The target is a site-specific RNA endonuclease from Bragavirus.

Target sequence: MNIHVERAKARRKFSEAFSEINKNLNKENAGFHIKFGSHIIDRTLERGIQLSDIFGLLNKLYQAKESILDYCKLPDMPIENPDPNIEYKPTRLEITDGKLWIGFTSSEGTQGTYGLTCRMVIFNPSRLPSKISTKVIKF

Starting minibinder sequence: SERERRRREMTPIFREKGRAFGARNGIPPAEMERYLDAILAGPDSDAILADLPQFLEDAEDWDEPSEEDRQLDLLYRLNYLFFVLVLDVIRRQ

A model of the two together, with the target as the first chain:
Amino acid sequence: MNIHVERAKARRKFSEAFSEINKNLNKENAGFHIKFGSHIIDRTLERGIQLSDIFGLLNKLYQAKESILDYCKLPDMPIENPDPNIEYKPTRLEITDGKLWIGFTSSEGTQGTYGLTCRMVIFNPSRLPSKISTKVIKF
Amino acid sequence: SERERRRREMTPIFREKGRAFGARNGIPPAEMERYLDAILAGPDSDAILADLPQFLEDAEDWDEPSEEDRQLDLLYRLNYLFFVLVLDVIRRQ
Repeated sequence: MNIHVERAKARRKFSEAFSEINKNLNKENAGFHIKFGSHIIDRTLERGIQLSDIFGLLNKLYQAKESILDYCKLPDMPIENPDPNIEYKPTRLEITDGKLWIGFTSSEGTQGTYGLTCRMVIFNPSRLPSKISTKVIKF
Repeated sequence: SERERRRREMTPIFREKGRAFGARNGIPPAEMERYLDAILAGPDSDAILADLPQFLEDAEDWDEPSEEDRQLDLLYRLNYLFFVLVLDVIRRQ
């Protein structure tokens, strides 16, 4: 199969799935939406990760909607002179079912919802993420 | 041992990054060294040093738009790391 055709098919499936998940998140008043980064398709194909597994885990986001929204609302840590009395946003958010890991970065909400960009997808049952700089939600 | 090798290899790197954090935040060098000593003598130091190579290299290829964005992301993650670790030392004392 031509790699360009395979990549295009995967991108279309990602777009369709993300659109449907975002409709459901909106129905749940989650306060955030998801999007995907520029190279996540290539990473998925290179690592042989099943799209249905990715979308299945993403469909669980609504179960943790309050925790995720609270994460999105945390202030970004400044490069200099962070205030010890402020709880800052961990630089990354990850979700997992114990085997599949999906990582996000967040952006501030300026028009009613926060954005979470999917930037990492890894299948590794033995993975141990950074405990300090990453917020992890296990389903 | 693997533990001793890892500590020998990673401790200088950890201190280098910690000193940079201290300088960015106006922490006097002697004070920052005391914090680093406390962190490295603490019960979590082996785990911190074991995690440091993956933390620095981002071996899992997070999809960043540019090399500049990757370097900025690393700076933010290092700041977060040392902020939490230093605050933990301060609050235990």

Every structure and binding outcome here is computed, and none has been measured.

The binder's Tyr80, in helix 4, nestles among target Met77, Tyr88, Lys89, Pro90, Ile132 and Ser133 and hydrogen-bonds to the Tyr88 backbone. Can I order Tyr80Lys without worrying about losing binding?

Prediction: No, binding likely drops sharply. The variant has no reliable bound structure. A flexible, charged chain probably cannot fill the ring's place. The starting design remains the current lead.

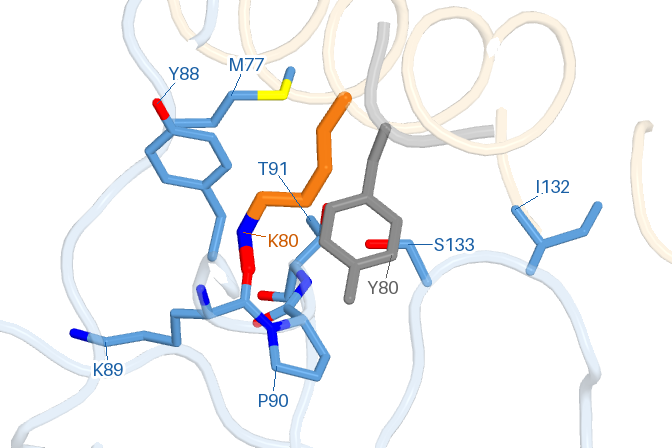
Tyr80Lys beside target Met77, Tyr88 and Pro90, with the old side chain gray, the new one orange and target residues blue. These views use one predicted model apiece and draw its polar contacts as dashes; the text counts only contacts that most of the models share.

Binder Asp61, in a loop, only grazes target Arg43, Arg47 and Arg119. Does the binder bind better with Asp61Glu?

Prediction: No, about the same. Glutamate reaches target Ile122 and forms a salt bridge with Arg127. Either acid seems to suit this arginine-rich area, and Asp61 stays.

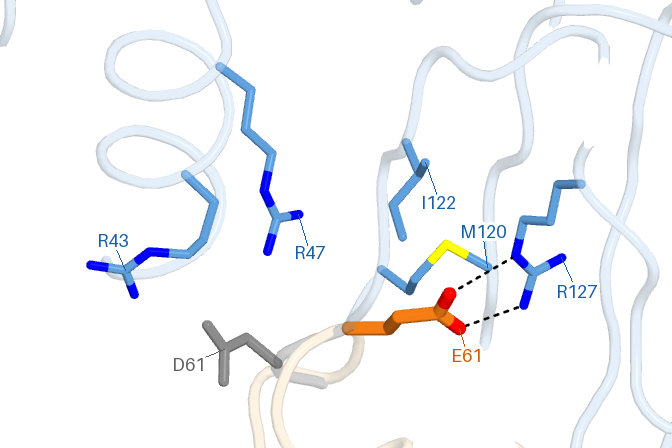
Asp61Glu with target Arg43, Arg47, Ile122 and Arg127.

Imagine the current lead with only Tyr80Ser, replacing the ring that lies against target Met77, Tyr88 and Pro90. How would its affinity compare?

Prediction: Much lower affinity. No convincing binding arrangement emerges. Serine keeps a hydroxyl but is probably far too small to span the same surface.

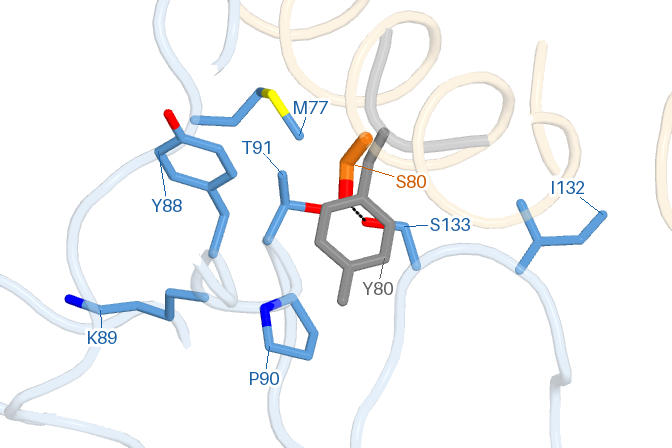
Tyr80Ser with target Met77, Tyr88, Pro90 and Ile132.

Binder Asp73, in helix 4, forms a salt bridge with target Arg92. Can I order Asp73Glu without risking binding?

Prediction: No, binding likely falls steeply. The variant cannot be placed on the target with confidence. The charge is unchanged, and the contacts do not explain why one extra methylene costs so much.

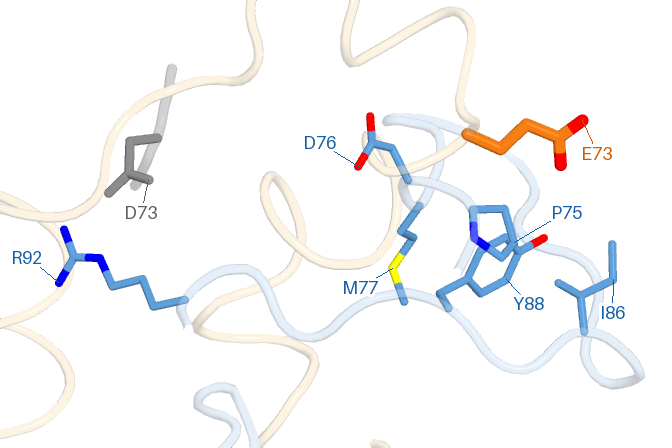
Asp73Glu laid onto the earlier design's pose, with target Met77, Tyr88 and Arg92.

Binder Asn25, in helix 1, hydrogen-bonds to the backbone of target Asn81. Does Asn25Ile improve binding?

Prediction: No, it is roughly unchanged. Isoleucine gives up that bond and just brushes target Ile79. Binder Asn79 also loses its bond to target Ile79, and binder Phe83 its contact with target Asp83. These contacts appear dispensable here, but the swap is not kept.

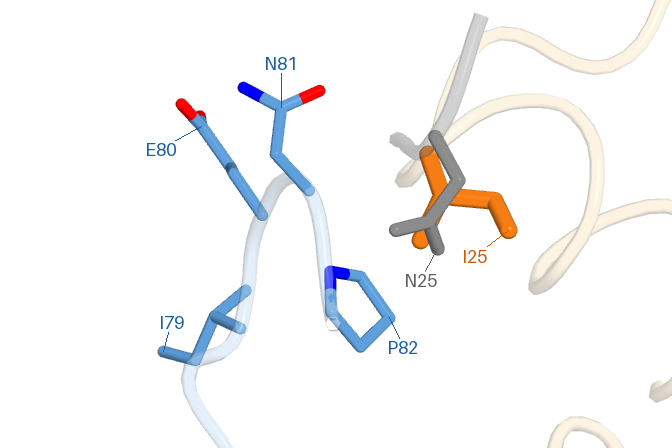
Asn25Ile with target Ile79, Glu80, Asn81 and Pro82.

Binder Leu87, in helix 4, rests against target Pro84. Imagine a variant differing only by Leu87Arg. How would its affinity compare?

Prediction: Higher affinity. Arginine keeps the proline contact and adds a salt bridge with target Glu87. Its hydrocarbon stem probably stands in for leucine while its tip reaches a polar partner. This variant becomes the current lead.

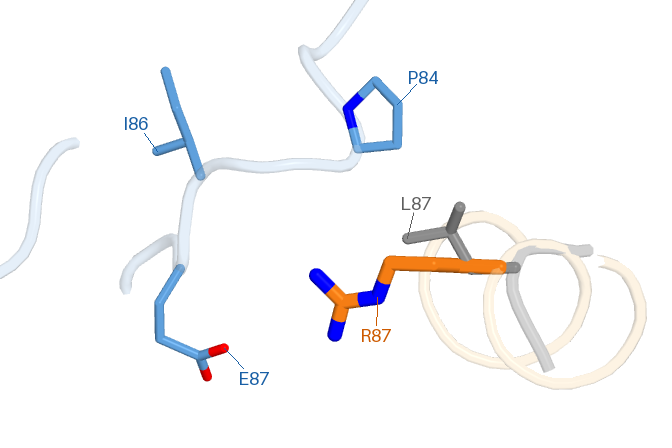
Leu87Arg with target Pro84, Ile86 and Glu87.

Binder Leu75, in helix 4, touches target Ile79. Can I order Leu75Pro and expect to keep binding?

Prediction: No, binding likely drops. Proline makes no lasting target contact, and binder Tyr76 shifts from target Ile79 to Met77 and Thr91. Lacking a backbone amide hydrogen, proline may also distort the helix.

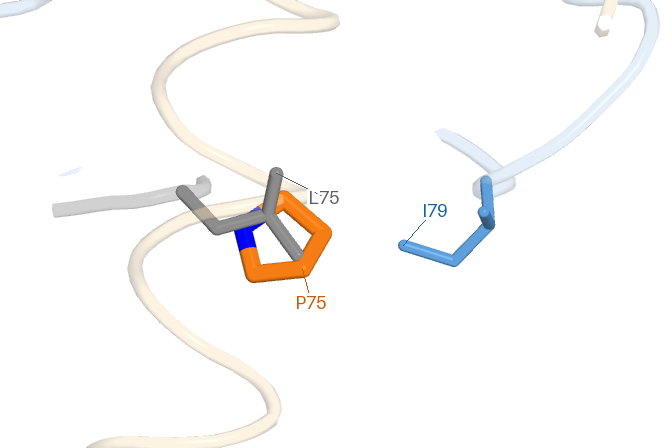
Leu75Pro with target Ile79.

Binder Leu85, also in helix 4, leans on target Ile132. Does the binder bind better with Leu85Trp?

Prediction: No, about the same. Tryptophan meets the same isoleucine, while binder Tyr80 and Leu81 pick up target Thr91 and Ser133, respectively. The extra bulk seems tolerated without adding much, and Leu85 stays.

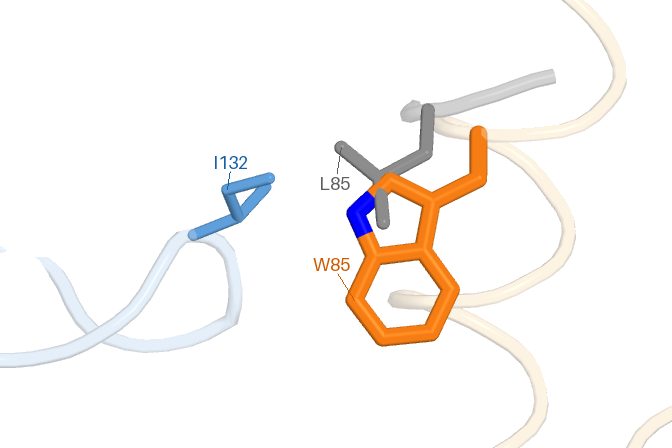
Leu85Trp with target Ile132.

Picture the current lead with Tyr80Gln, exchanging the ring set among target Met77, Tyr88 and Pro90 for an amide. How would its affinity compare?

Prediction: Lower affinity. Glutamine touches target Met77, Pro90 and Ser133 and hydrogen-bonds to the Lys89 backbone, but misses Tyr88. Like lysine and serine, it probably lacks the broad, flat face this site suits.

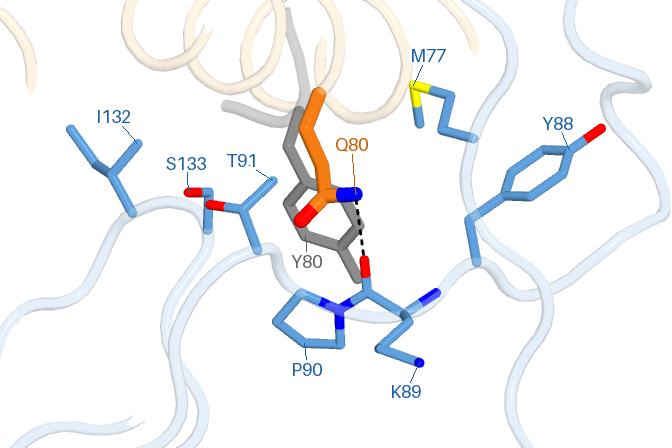
Tyr80Gln with target Met77, Lys89, Pro90 and Ser133.

Binder Asn79, in helix 4, hydrogen-bonds to the backbone of target Ile79. Can I order Asn79Val without worrying about binding?

Prediction: No, a large loss is likely. No dependable complex emerges. Valine cannot make that bond, but Asn25Ile also lost it with little effect, so a poor fit of the branched side chain may contribute.

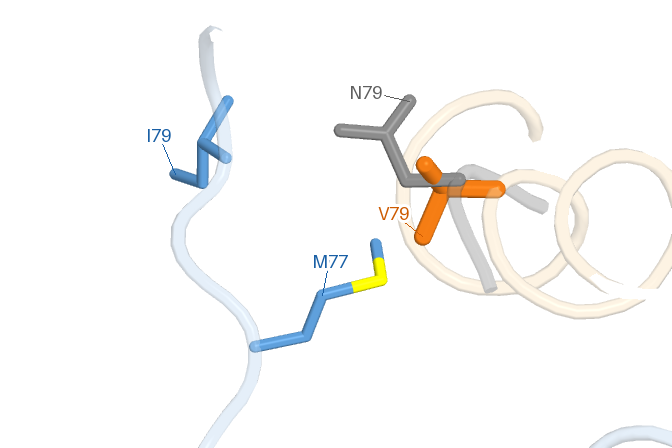
Asn79Val laid onto the earlier design's pose, with target Met77 and Ile79.

Binder Arg77, in helix 4, lies against target Thr91 and Arg92, near the latter's positive charge. Does the binder bind better with Arg77Ile?

Prediction: Yes, far better. Isoleucine keeps the Thr91 contact, and its backbone hydrogen-bonds to target Ser133. In helix 3, binder Asp51 gains a bond to the target Lys131 backbone, and binder Phe55 meets target Arg92. The binder gives up Asp73's salt bridge, Leu75's packing and Tyr80's hydrogen bond. Replacing charge repulsion with compact nonpolar packing probably outweighs those losses. This becomes the current lead, with Leu87Arg retained.

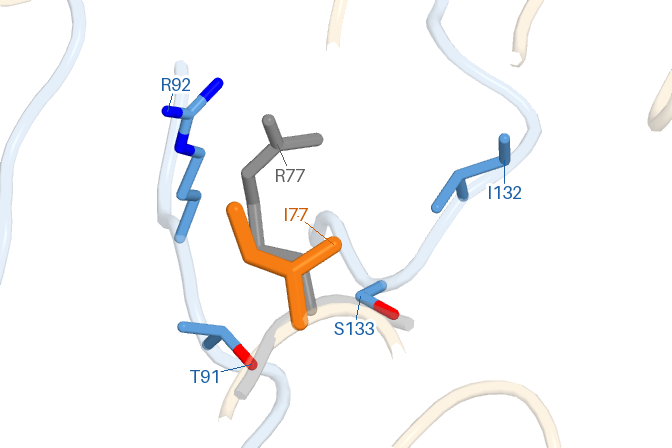
Arg77Ile with target Thr91, Arg92, Ile132 and Ser133.

Binder Ile77 now sits against target Thr91, its backbone bonded to Ser133. Imagine changing only this residue, with Ile77Thr. How would affinity compare?

Prediction: Much lower affinity. Threonine hydrogen-bonds to target Thr91, and the binder regains Asp73's salt bridge and Tyr80's hydrogen bond, but the link to Ser133 goes. Threonine is also uncharged, so isoleucine's advantage probably depends on its nonpolar bulk as well.

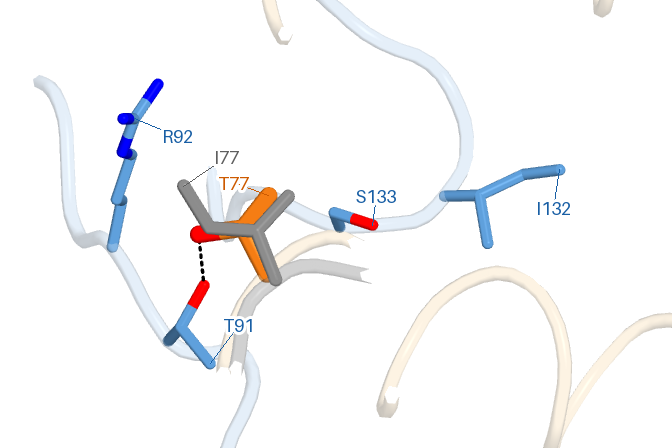
Ile77Thr with target Thr91, Arg92 and Ser133.

Binder Asp51, in helix 3, touches target Ile132 and hydrogen-bonds to the Lys131 backbone. Can I order Asp51Glu without losing binding?

Prediction: No, binding likely weakens. Glutamate keeps that bond and adds one to target Ser130, but leaves Ile132. Despite gains in helix 4, binder Ala47 loses target Lys131, and binder Phe55 loses target Arg92 and Ile132. The longer chain may nudge helix 3 out of place.

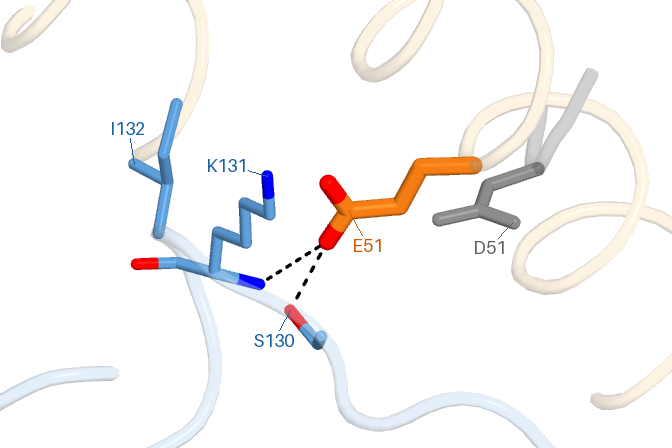
Asp51Glu with target Ser130, Lys131 and Ile132.

Binder Phe55, in helix 3, contacts both target Arg92 and Ile132. Does Phe55Ile improve binding?

Prediction: No, binding is worse. Isoleucine touches target Ser133 instead. New contacts form with target Leu128 and Ser130, but binder Asp51 leaves target Ile132 and binder Ile77 loses its backbone bond. The ring probably bridges the arginine and isoleucine better than a shorter, branched chain.

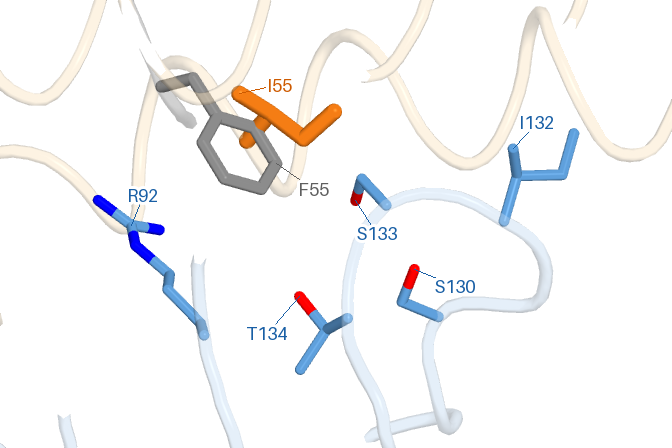
Phe55Ile with target Arg92, Ile132 and Ser133.

Binder Trp62, in a loop, lies across the target's strands at Arg92, Glu94, Gly103, Phe104, Arg119 and Met120. Imagine the current lead with Trp62Glu. How would its affinity compare?

Prediction: Far lower affinity. Glutamate makes only a salt bridge with target Arg92. Binder Asp63 loses its backbone pairing with target Arg119, while binder Asp58 pairs with target Arg127 but approaches the like-charged Glu94. Ion pairs apparently cannot replace the indole's broad packing.

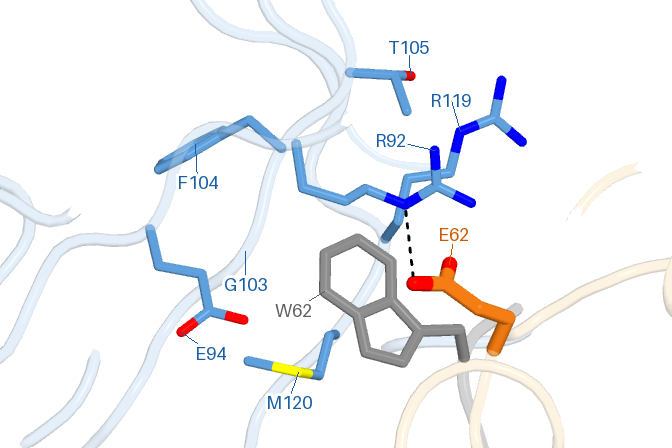
Trp62Glu with target Arg92, Glu94, Phe104 and Arg119.

In the current lead, the binder's loop residue Asp61 forms salt bridges with target Arg43 and Arg47. Can I order Asp61Val and count on keeping binding?

Prediction: No, binding likely drops. Valine offers only a backbone hydrogen bond to target Arg47, and helix 3 trades several contacts for others. Since glutamate was tolerated in the starting design, the missing negative charge is the likely cause.

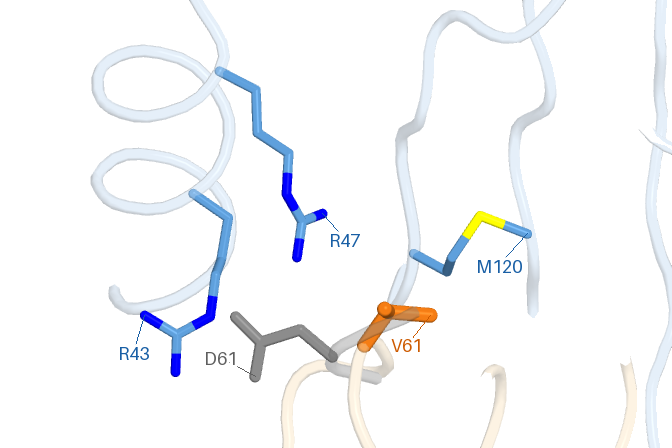
Asp61Val with target Arg43, Arg47 and Met120.

The best design overall carries Leu87Arg and Arg77Ile. It is predicted to bind far better than the start, with a confidently modelled interface.

Final sequence: SERERRRREMTPIFREKGRAFGARNGIPPAEMERYLDAILAGPDSDAILADLPQFLEDAEDWDEPSEEDRQLDLLYILNYLFFVLVRDVIRRQ

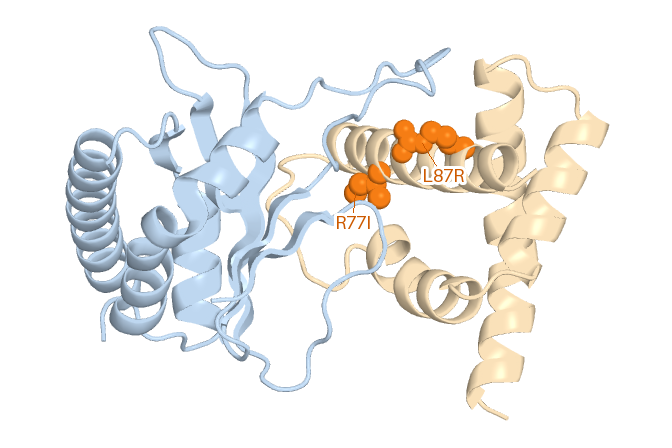
The whole final complex, with the target pale blue, the binder pale orange and the side chains from Arg77Ile and Leu87Arg as orange spheres.

For this target, the predictions favor a binder with aromatic anchors: Trp62 on the strands around target Phe104, Tyr80 among target Met77, Tyr88 and Pro90, and Phe55 between target Arg92 and Ile132. Binder Phe83 also packs broadly around target Pro82 and Pro84, though no variant tests it.

At binder position 77, they favor nonpolar isoleucine against target Thr91. At 87 they favor arginine, which can both pack and make polar contacts. In the final model it touches target Pro84 and bonds to the Ile86 backbone in place of the earlier salt bridge. They also favor an acid at binder position 61, facing target Arg43 and Arg47, and keeping the binder's short polar Asp51, Asp73 and Asn79.

The swaps to avoid in the binder, on these predictions, are replacing the anchor rings with nonaromatic side chains, putting arginine or threonine at 77, valine at 61 or 79, or proline at 75, and lengthening Asp51 or Asp73 to glutamate.